Engineer: The target is a STAS domain protein from Kurthia: MAQNLEDQITLLRHEIAQYKSIIKEMSVPLIESSLNNTLLMPLSGHLFQERITQIEAKLFNYLQEHRHVKTVIMDFTGISHKNTIMMSTDELSDALRNLHTTLTVVGIRVVYTGFQPEVIFNFVKSGFNEQLETYPTYRLALEHLYKELHFFTENLKNED
The starting minibinder is: SPTRAEIKKFVEDLFVEALGEVVRRIMGHEEVTLEDLRRMRERAKVEYRRRYGLEIDDLAEEVFEELFAPFVKIWRLLTGQ

This is the structural model for those sequences.
């Protein structure tokens, strides 16, 4: 009897560990672009504190191994309003601000894309709007970054 | 009669809808000016009366002005204005 209960506890702990590993693996893909040393980070699904912490850890481990990355695009296209309700708006804003500040301190340009109207409206009402570089879609952000690179290249170009 | 909180929710919903239009126009490479935002606010006032059966009294006017500020801020963020 006691042994059977201990076996059940061990099985449940194993299952919990497996689910945590799956959640960590599903946290976010990191996609390198040839455009201006830019990393794409498409977010999807529910946002909660432990997940944001894991995203930060994964991102910083990647950046340590890929020193050429200078810009990170955080794409919120896959985040609906229902995905933001596991945290209060203030809690979520603080978590994102902390991540943003940490990246900025290490010299990373942070760009936000794809906020759904209700999501960004709630963030701005809560005061999370300072010093954000944001675009409606990742495509428009890439167009802007490409124009910056093209302008810079044209100004340095040594042509006949 | 509606409370300030209820009025604020009604007006928030109208501005979220207007913001959807702003995003759609930007994605379609249409210019969206500050005057366009003012027209959207006036249309939201018309829809407020129609949808909720309410008049724009002093309280409602205060709420429209209060929520127009974040609406304009989002537009500035999205357009680089």
């Amino acid at each position: 009897m006691a042994q059977n209960l201990e076996d059940q506890i061990t099985l449940l702990r194993h299952e919990i560990a497996q689910y945590k590993s799956i959640i960590k693996e599903m946290s976010v893909p990191l996609i390198e672009s040839s455009l201006n040393n830019t990393l794409l980070m498409p977010l999807s699904g529910h946002l909660f504190q432990e997940r944001i912490t894991q995203i930060e850890a994964k991102l910083f481990n990647y950046l340590q191994e890929h020193r050429h990355v200078k810009t990170v695009i955080m794409d919120f296209t896959g985040i609906s309003h229902k995905n933001t309700i596991m945290m209060s708006t203030d809690e979520l804003s603080d978590a994102l601000r902390n991540l943003h500040t940490t990246l900025t301190v290490v010299g990373i340009r942070v760009v936000y894309t794809g906020f759904q109207p209700e999501v960004i409206f709630n963030f701005v009402k809560s005061g999370f709007n300072e010093q954000l570089e944001t675009y409606p879609t990742y495509r428009l952000a890439l167009e802007h970054l490409y124009k910056e690179l093209h302008f810079f290249t044209e100004n340095l170009k040594n042509e006949d | 009669s509606p409370t300030r909180a209820e009025i604020k929710k009604f007006v928030e919903d109208l501005f979220v809808e207007a913001l959807g239009e702003v995003v759609r126009r930007i994605m379609g490479h249409e210019e969206v000016t500050l005057e366009d935002l003012r027209r959207m606010r006036e249309r939201a006032k018309v829809e407020y009366r129609r949808r909720y059966g309410l008049e724009i009294d002093d309280l409602a006017e205060e709420v429209f002005e209060e929520l127009f500020a974040p609406f304009v801020k989002i537009w500035r963020l999205l357009t680089g204005q």

Analyst: Every structure and binding outcome discussed here is computed, not measured.

Engineer: Will the target be bound less tightly after swapping the binder's K to Y at position 73 and L to Y at position 77?

Analyst: Yes, less tightly, the prediction says. In the binder's third helix, K73 rests on target V124, while L77 grazes target V124, N129, L132 and T134. The mutant cannot be placed reliably. Two aromatic rings may be too bulky here, but neither swap can be blamed alone.

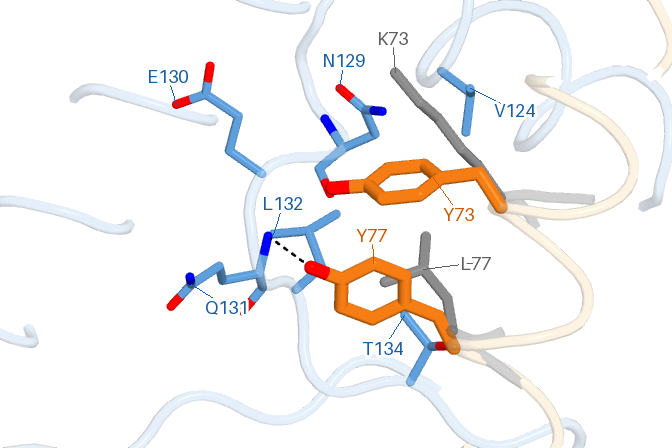
K to Y at position 73 and L to Y at position 77 near target V124 and L132, with old side chains gray, new ones orange and target residues blue. Here and below, any dashes link polar atoms that lie close in one sampled model; some don't hold up in repeat predictions, and the text doesn't count them.

Engineer: Would L to T at position 77 alone make a stronger or weaker binder?

Analyst: Weaker, by prediction, and again its placement is uncertain. Threonine is shorter, more polar and less suited to a helix, so leucine may matter despite its light contacts.

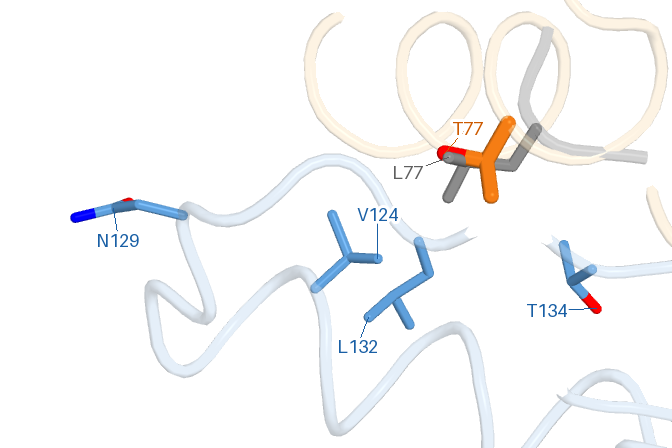
L to T at position 77, beside target V124, N129, L132 and T134.

Engineer: What does M to A at position 27 do to the strength of the complex?

Analyst: It greatly strengthens the modelled complex, making this mutant the incumbent, our best so far. Methionine, in the first helix, lies against target T137. With alanine, the backbone hydrogen bonds to target R139, and binder H29 gains a hydrogen bond to target E143. Shedding bulk probably lets this end settle closer.

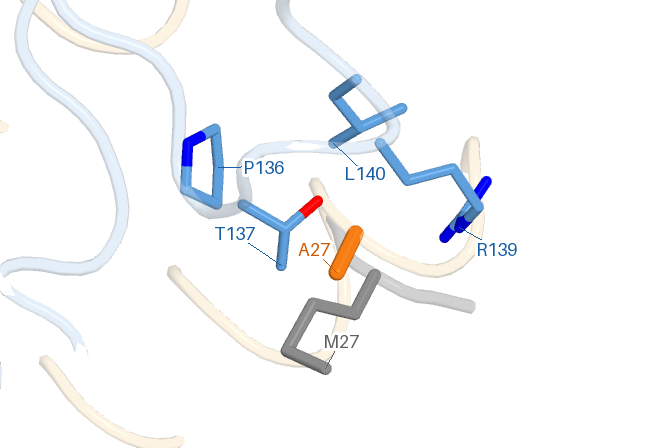
M to A at position 27, near target T137 and R139.

Engineer: With I to L at position 26 and P to V at position 70, does the binder still hold on as well?

Analyst: Yes, and it is predicted to hold better, so both swaps join the incumbent. Position 26 keeps its contact with target P136. Valine retains proline's contacts with target F121 and K125 and adds V124. It may also regularise the third helix, though the swaps' contributions are not separated.

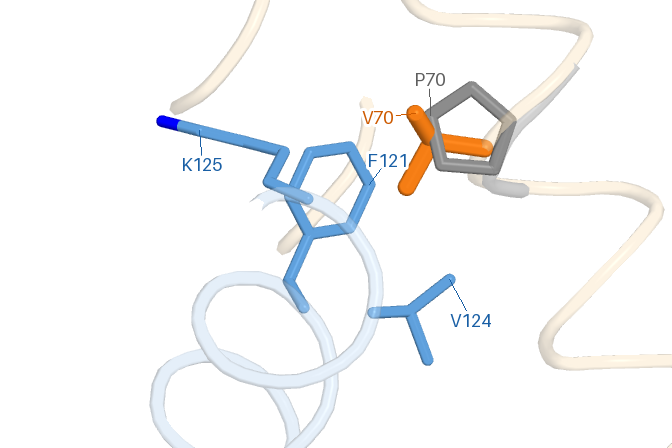
P to V at position 70, with target F121, V124 and K125.

Engineer: Characterise the binding outcome of K to R at position 9.

Analyst: Predicted binding is essentially unchanged, and the incumbent stays. Neither positive side chain makes a lasting target contact from this spot in the first helix.

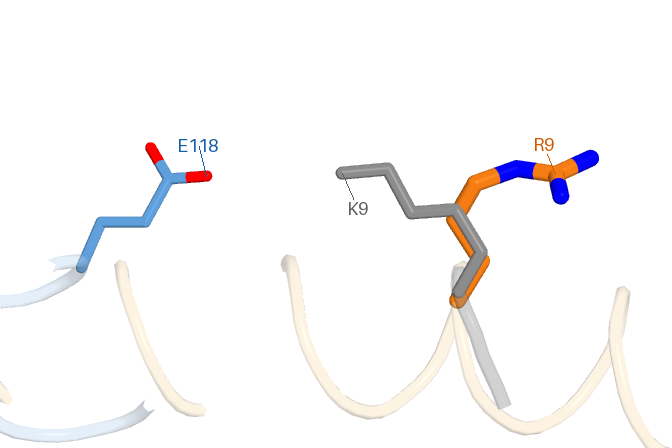
K to R at position 9, with target E118.

Engineer: Should K to Q at position 73 be avoided?

Analyst: Not necessarily; it is computed to be neutral, and is not kept. Both side chains lean on target V124, suggesting that this contact needs no charge.

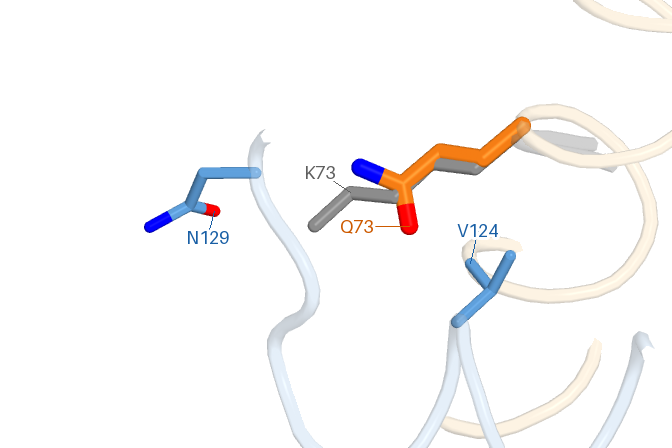
K to Q at position 73, near target V124 and N129.

Engineer: Will the target be held less tightly after E to R at position 12?

Analyst: Yes, a looser hold is expected. Glutamate, in the first helix, touches target F121 and forms a salt bridge with K125. Arginine keeps the ring contact but pairs with target E118 instead. That apparently fails to compensate, perhaps because it brings positive charge near target K125.

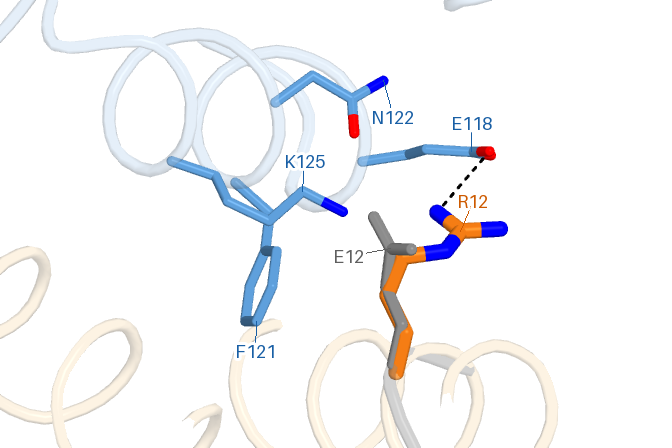
E to R at position 12, among target E118, F121 and K125.

Engineer: Would you call the binder stronger or weaker with L to K at position 77?

Analyst: Weaker, as modelled. Leucine brushes target V124, E130, L132 and T134, whereas lysine lies against E130 and hydrogen bonds to its backbone. Binder E12 also loses contact with target F121. A charge seems a poor substitute for leucine on this partly nonpolar patch.

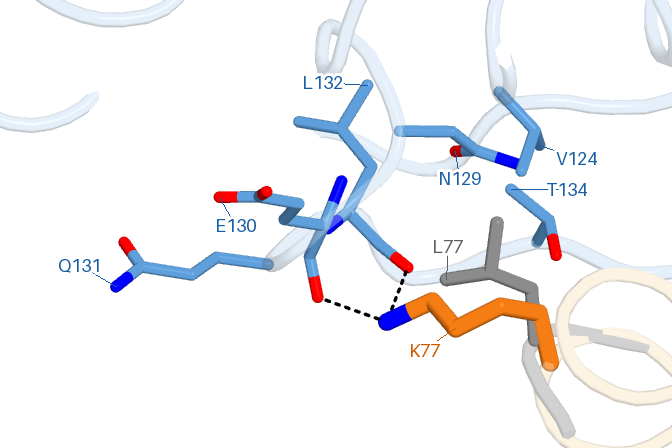
L to K at position 77, beside target V124, E130 and L132.

Engineer: What do V to I at position 16 and I to Q at position 74 do to the complex?

Analyst: They weaken it severely in the prediction, leaving no dependable bound arrangement. In the incumbent, V16 covers target P117, E118 and F121, and I74 covers target I120, F121 and V124. Polar glutamine on that hydrophobic surface is a plausible cause, but the swaps come together.

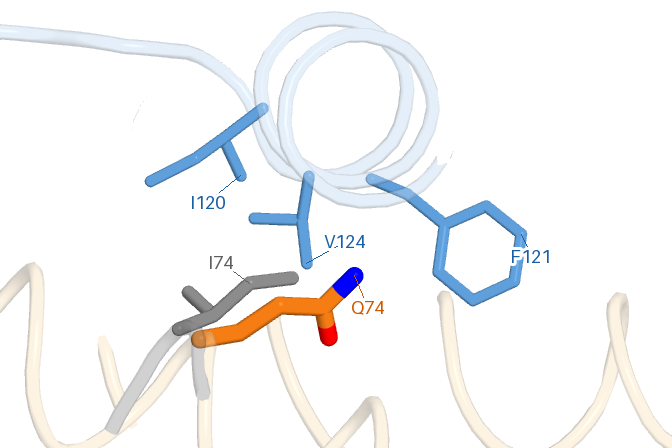
I to Q at position 74, with target I120, F121 and V124.

Engineer: Does the mutant with E to Y at position 12 and V to W at position 70 grip as well as the incumbent?

Analyst: No, its predicted grip is far poorer, and where it sits is unclear. Both original residues touch target F121 and K125. Two large rings could crowd that shared site, and tyrosine cannot supply glutamate's salt bridge.

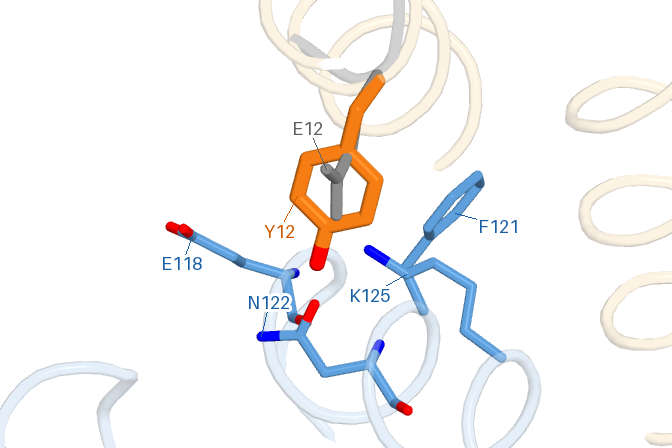
E to Y at position 12, overlaid on the incumbent's pose near target F121 and K125.

Engineer: Characterise binding after E to S at position 12 and L to E at position 67.

Analyst: Computed binding is about the same, so neither is kept. Serine hydrogen bonds to target K125, while position 67, in the third helix, trades contact with target F121 for the salt bridge to K125. Binder L19 and F71 now meet target F121. The acidic partner can apparently come from either helix.

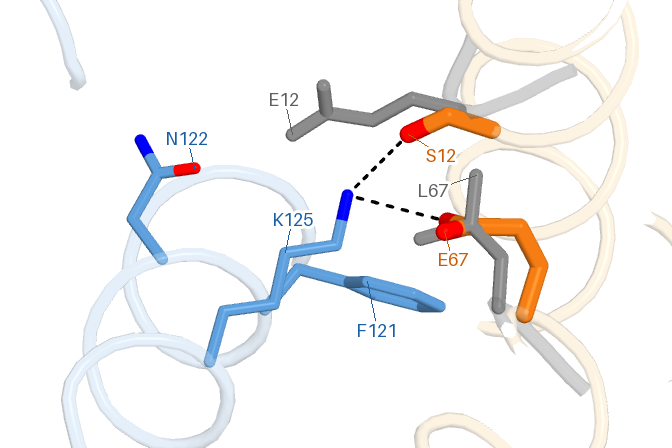
E to S at position 12 and L to E at position 67, around target F121 and K125.

Engineer: Should F to Y at position 71 be avoided?

Analyst: Yes, predicted binding drops. Phenylalanine, in the third helix, just reaches target F121. Tyrosine makes no consistent target contact, and binder E12 slips off that ring too. The hydroxyl may disturb the binder's own packing, but the contacts do not settle this.

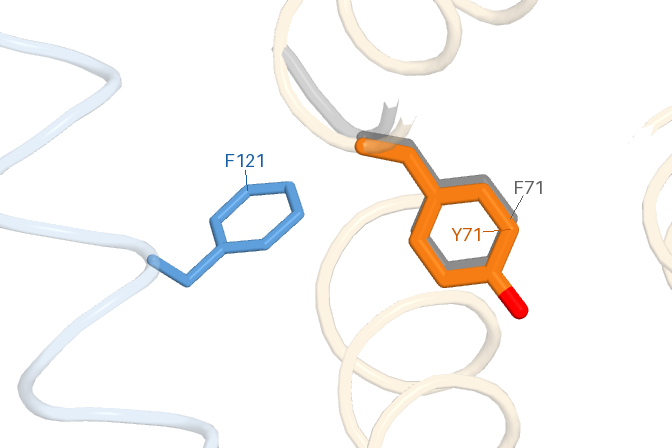
F to Y at position 71, beside target F121.

Engineer: Will binding be less tight after L to D at position 19?

Analyst: Yes, it is predicted to be far less tight. Both residues contact target P117 from the first helix, so the likely problem is chemistry: aspartate must shed water to sit against a nonpolar ring.

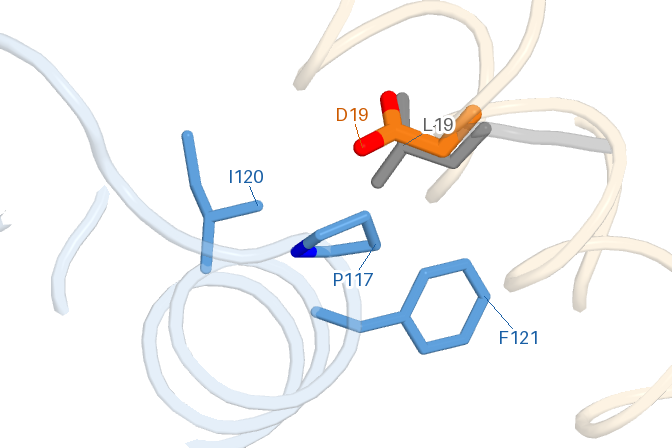
L to D at position 19, near target P117, I120 and F121.

Engineer: Would V to M at position 23 give a stronger or weaker binder?

Analyst: Stronger, by prediction, and it becomes the incumbent. Valine, in the first helix, only skims target P136, while the longer methionine spans P117 and P136. Binder L19, L77 and L78 also gain contacts with target F121, L132 and Y135, respectively, suggesting a snugger fit for both helices.

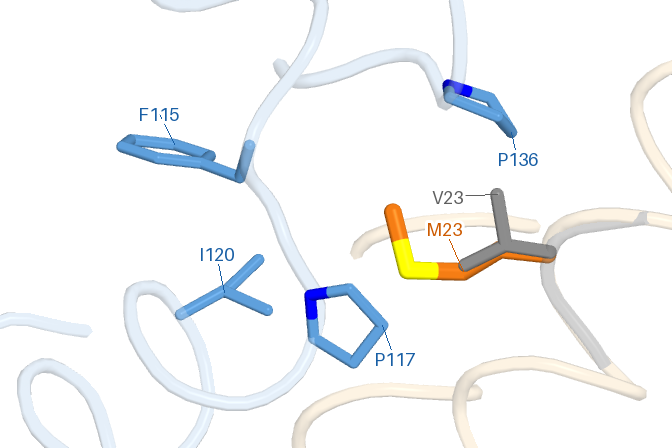
V to M at position 23, with target P117 and P136.

Engineer: How do V to I at position 16 and L to I at position 26 affect the complex's strength?

Analyst: Nothing notable changes in its predicted strength, and the incumbent stands. Position 16 still covers target P117, E118 and F121, and position 26 still meets target P136. Binder E12 loses target F121, so that loss need not be costly.

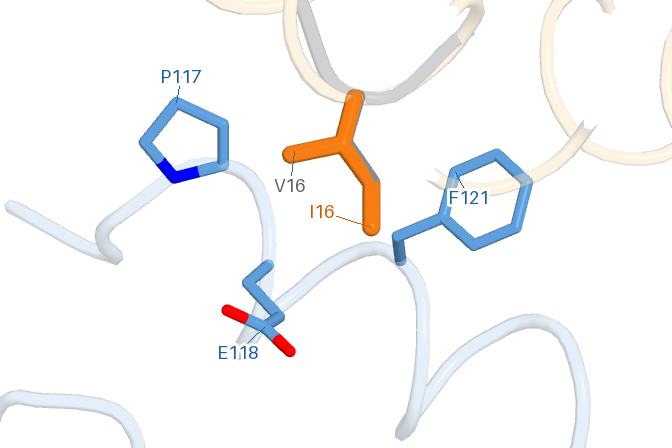
V to I at position 16, beside target P117, E118 and F121.

Engineer: With binder M23 in place, does the mutant with L to D at position 19 hold on as well as the incumbent?

Analyst: No, its expected hold is again much weaker. Leucine now rests on target P117 and F121, whereas aspartate merely grazes P117 and I120. Binder E12 loses target F121, and binder H29 loses its hydrogen bond to target E143. This patch still appears to reject an acid.

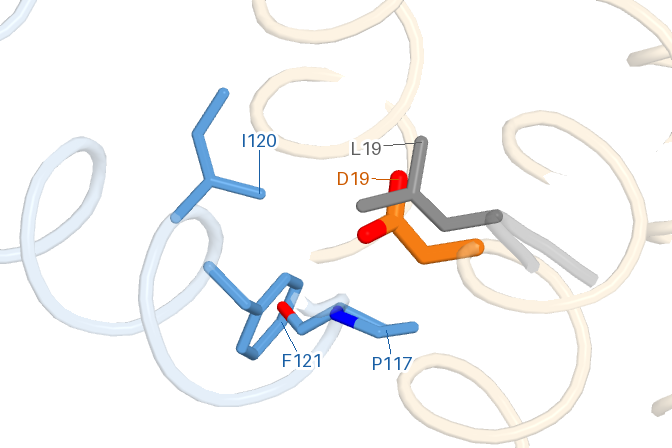
L to D at position 19, with target P117, I120 and F121.

Engineer: Characterise the outcome of F to P at position 71.

Analyst: Modelled binding is comparable, so the swap is not adopted. Proline sits against target F121, which phenylalanine only brushes, and binder M23 gains target I120. However, binder L26 loses target P136 and binder L67 loses target F121, so gains and losses may cancel.

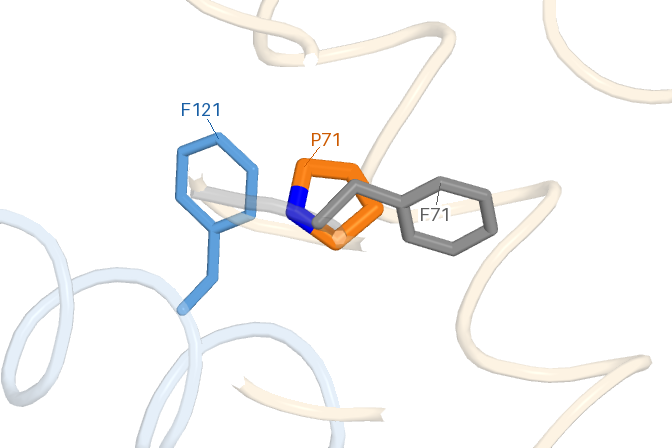
F to P at position 71, next to target F121.

Engineer: Which design is best overall?

Analyst: The incumbent, with V to M at position 23, I to L at position 26, M to A at position 27 and P to V at position 70. It has a confidently modelled interface and is predicted to bind far better than the start.
Its sequence is: SPTRAEIKKFVEDLFVEALGEVMRRLAGHEEVTLEDLRRMRERAKVEYRRRYGLEIDDLAEEVFEELFAVFVKIWRLLTGQ

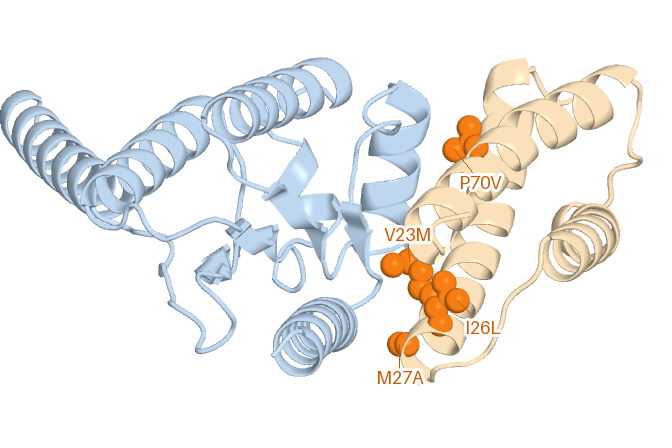
The final complex, with the target pale blue, the binder pale orange and side chains that differ from the start as orange spheres.

Engineer: What does this target want from a binder?

Analyst: The predictions favor hydrophobic cover for target P117, I120, F121 and V124, supplied by binder F15, V16, L19, L67, V70 and I74. Binder M23 extends that cover to target P136, alongside binder L26 and L78, while binder L77 meets target L132. They also favor a small residue at position 27, which goes with hydrogen bonds to target R139 and E143, and an acid at position 12 or 67 for target K125. Positions 9 and 73 tolerate similar polar residues.

They argue against aspartate at 19, arginine at 12, tyrosine at 71, and threonine or lysine at 77. Also disfavored, though seen only in combination, are large rings at 12 and 70, tyrosines at 73 and 77, and glutamine at 74 with isoleucine at 16.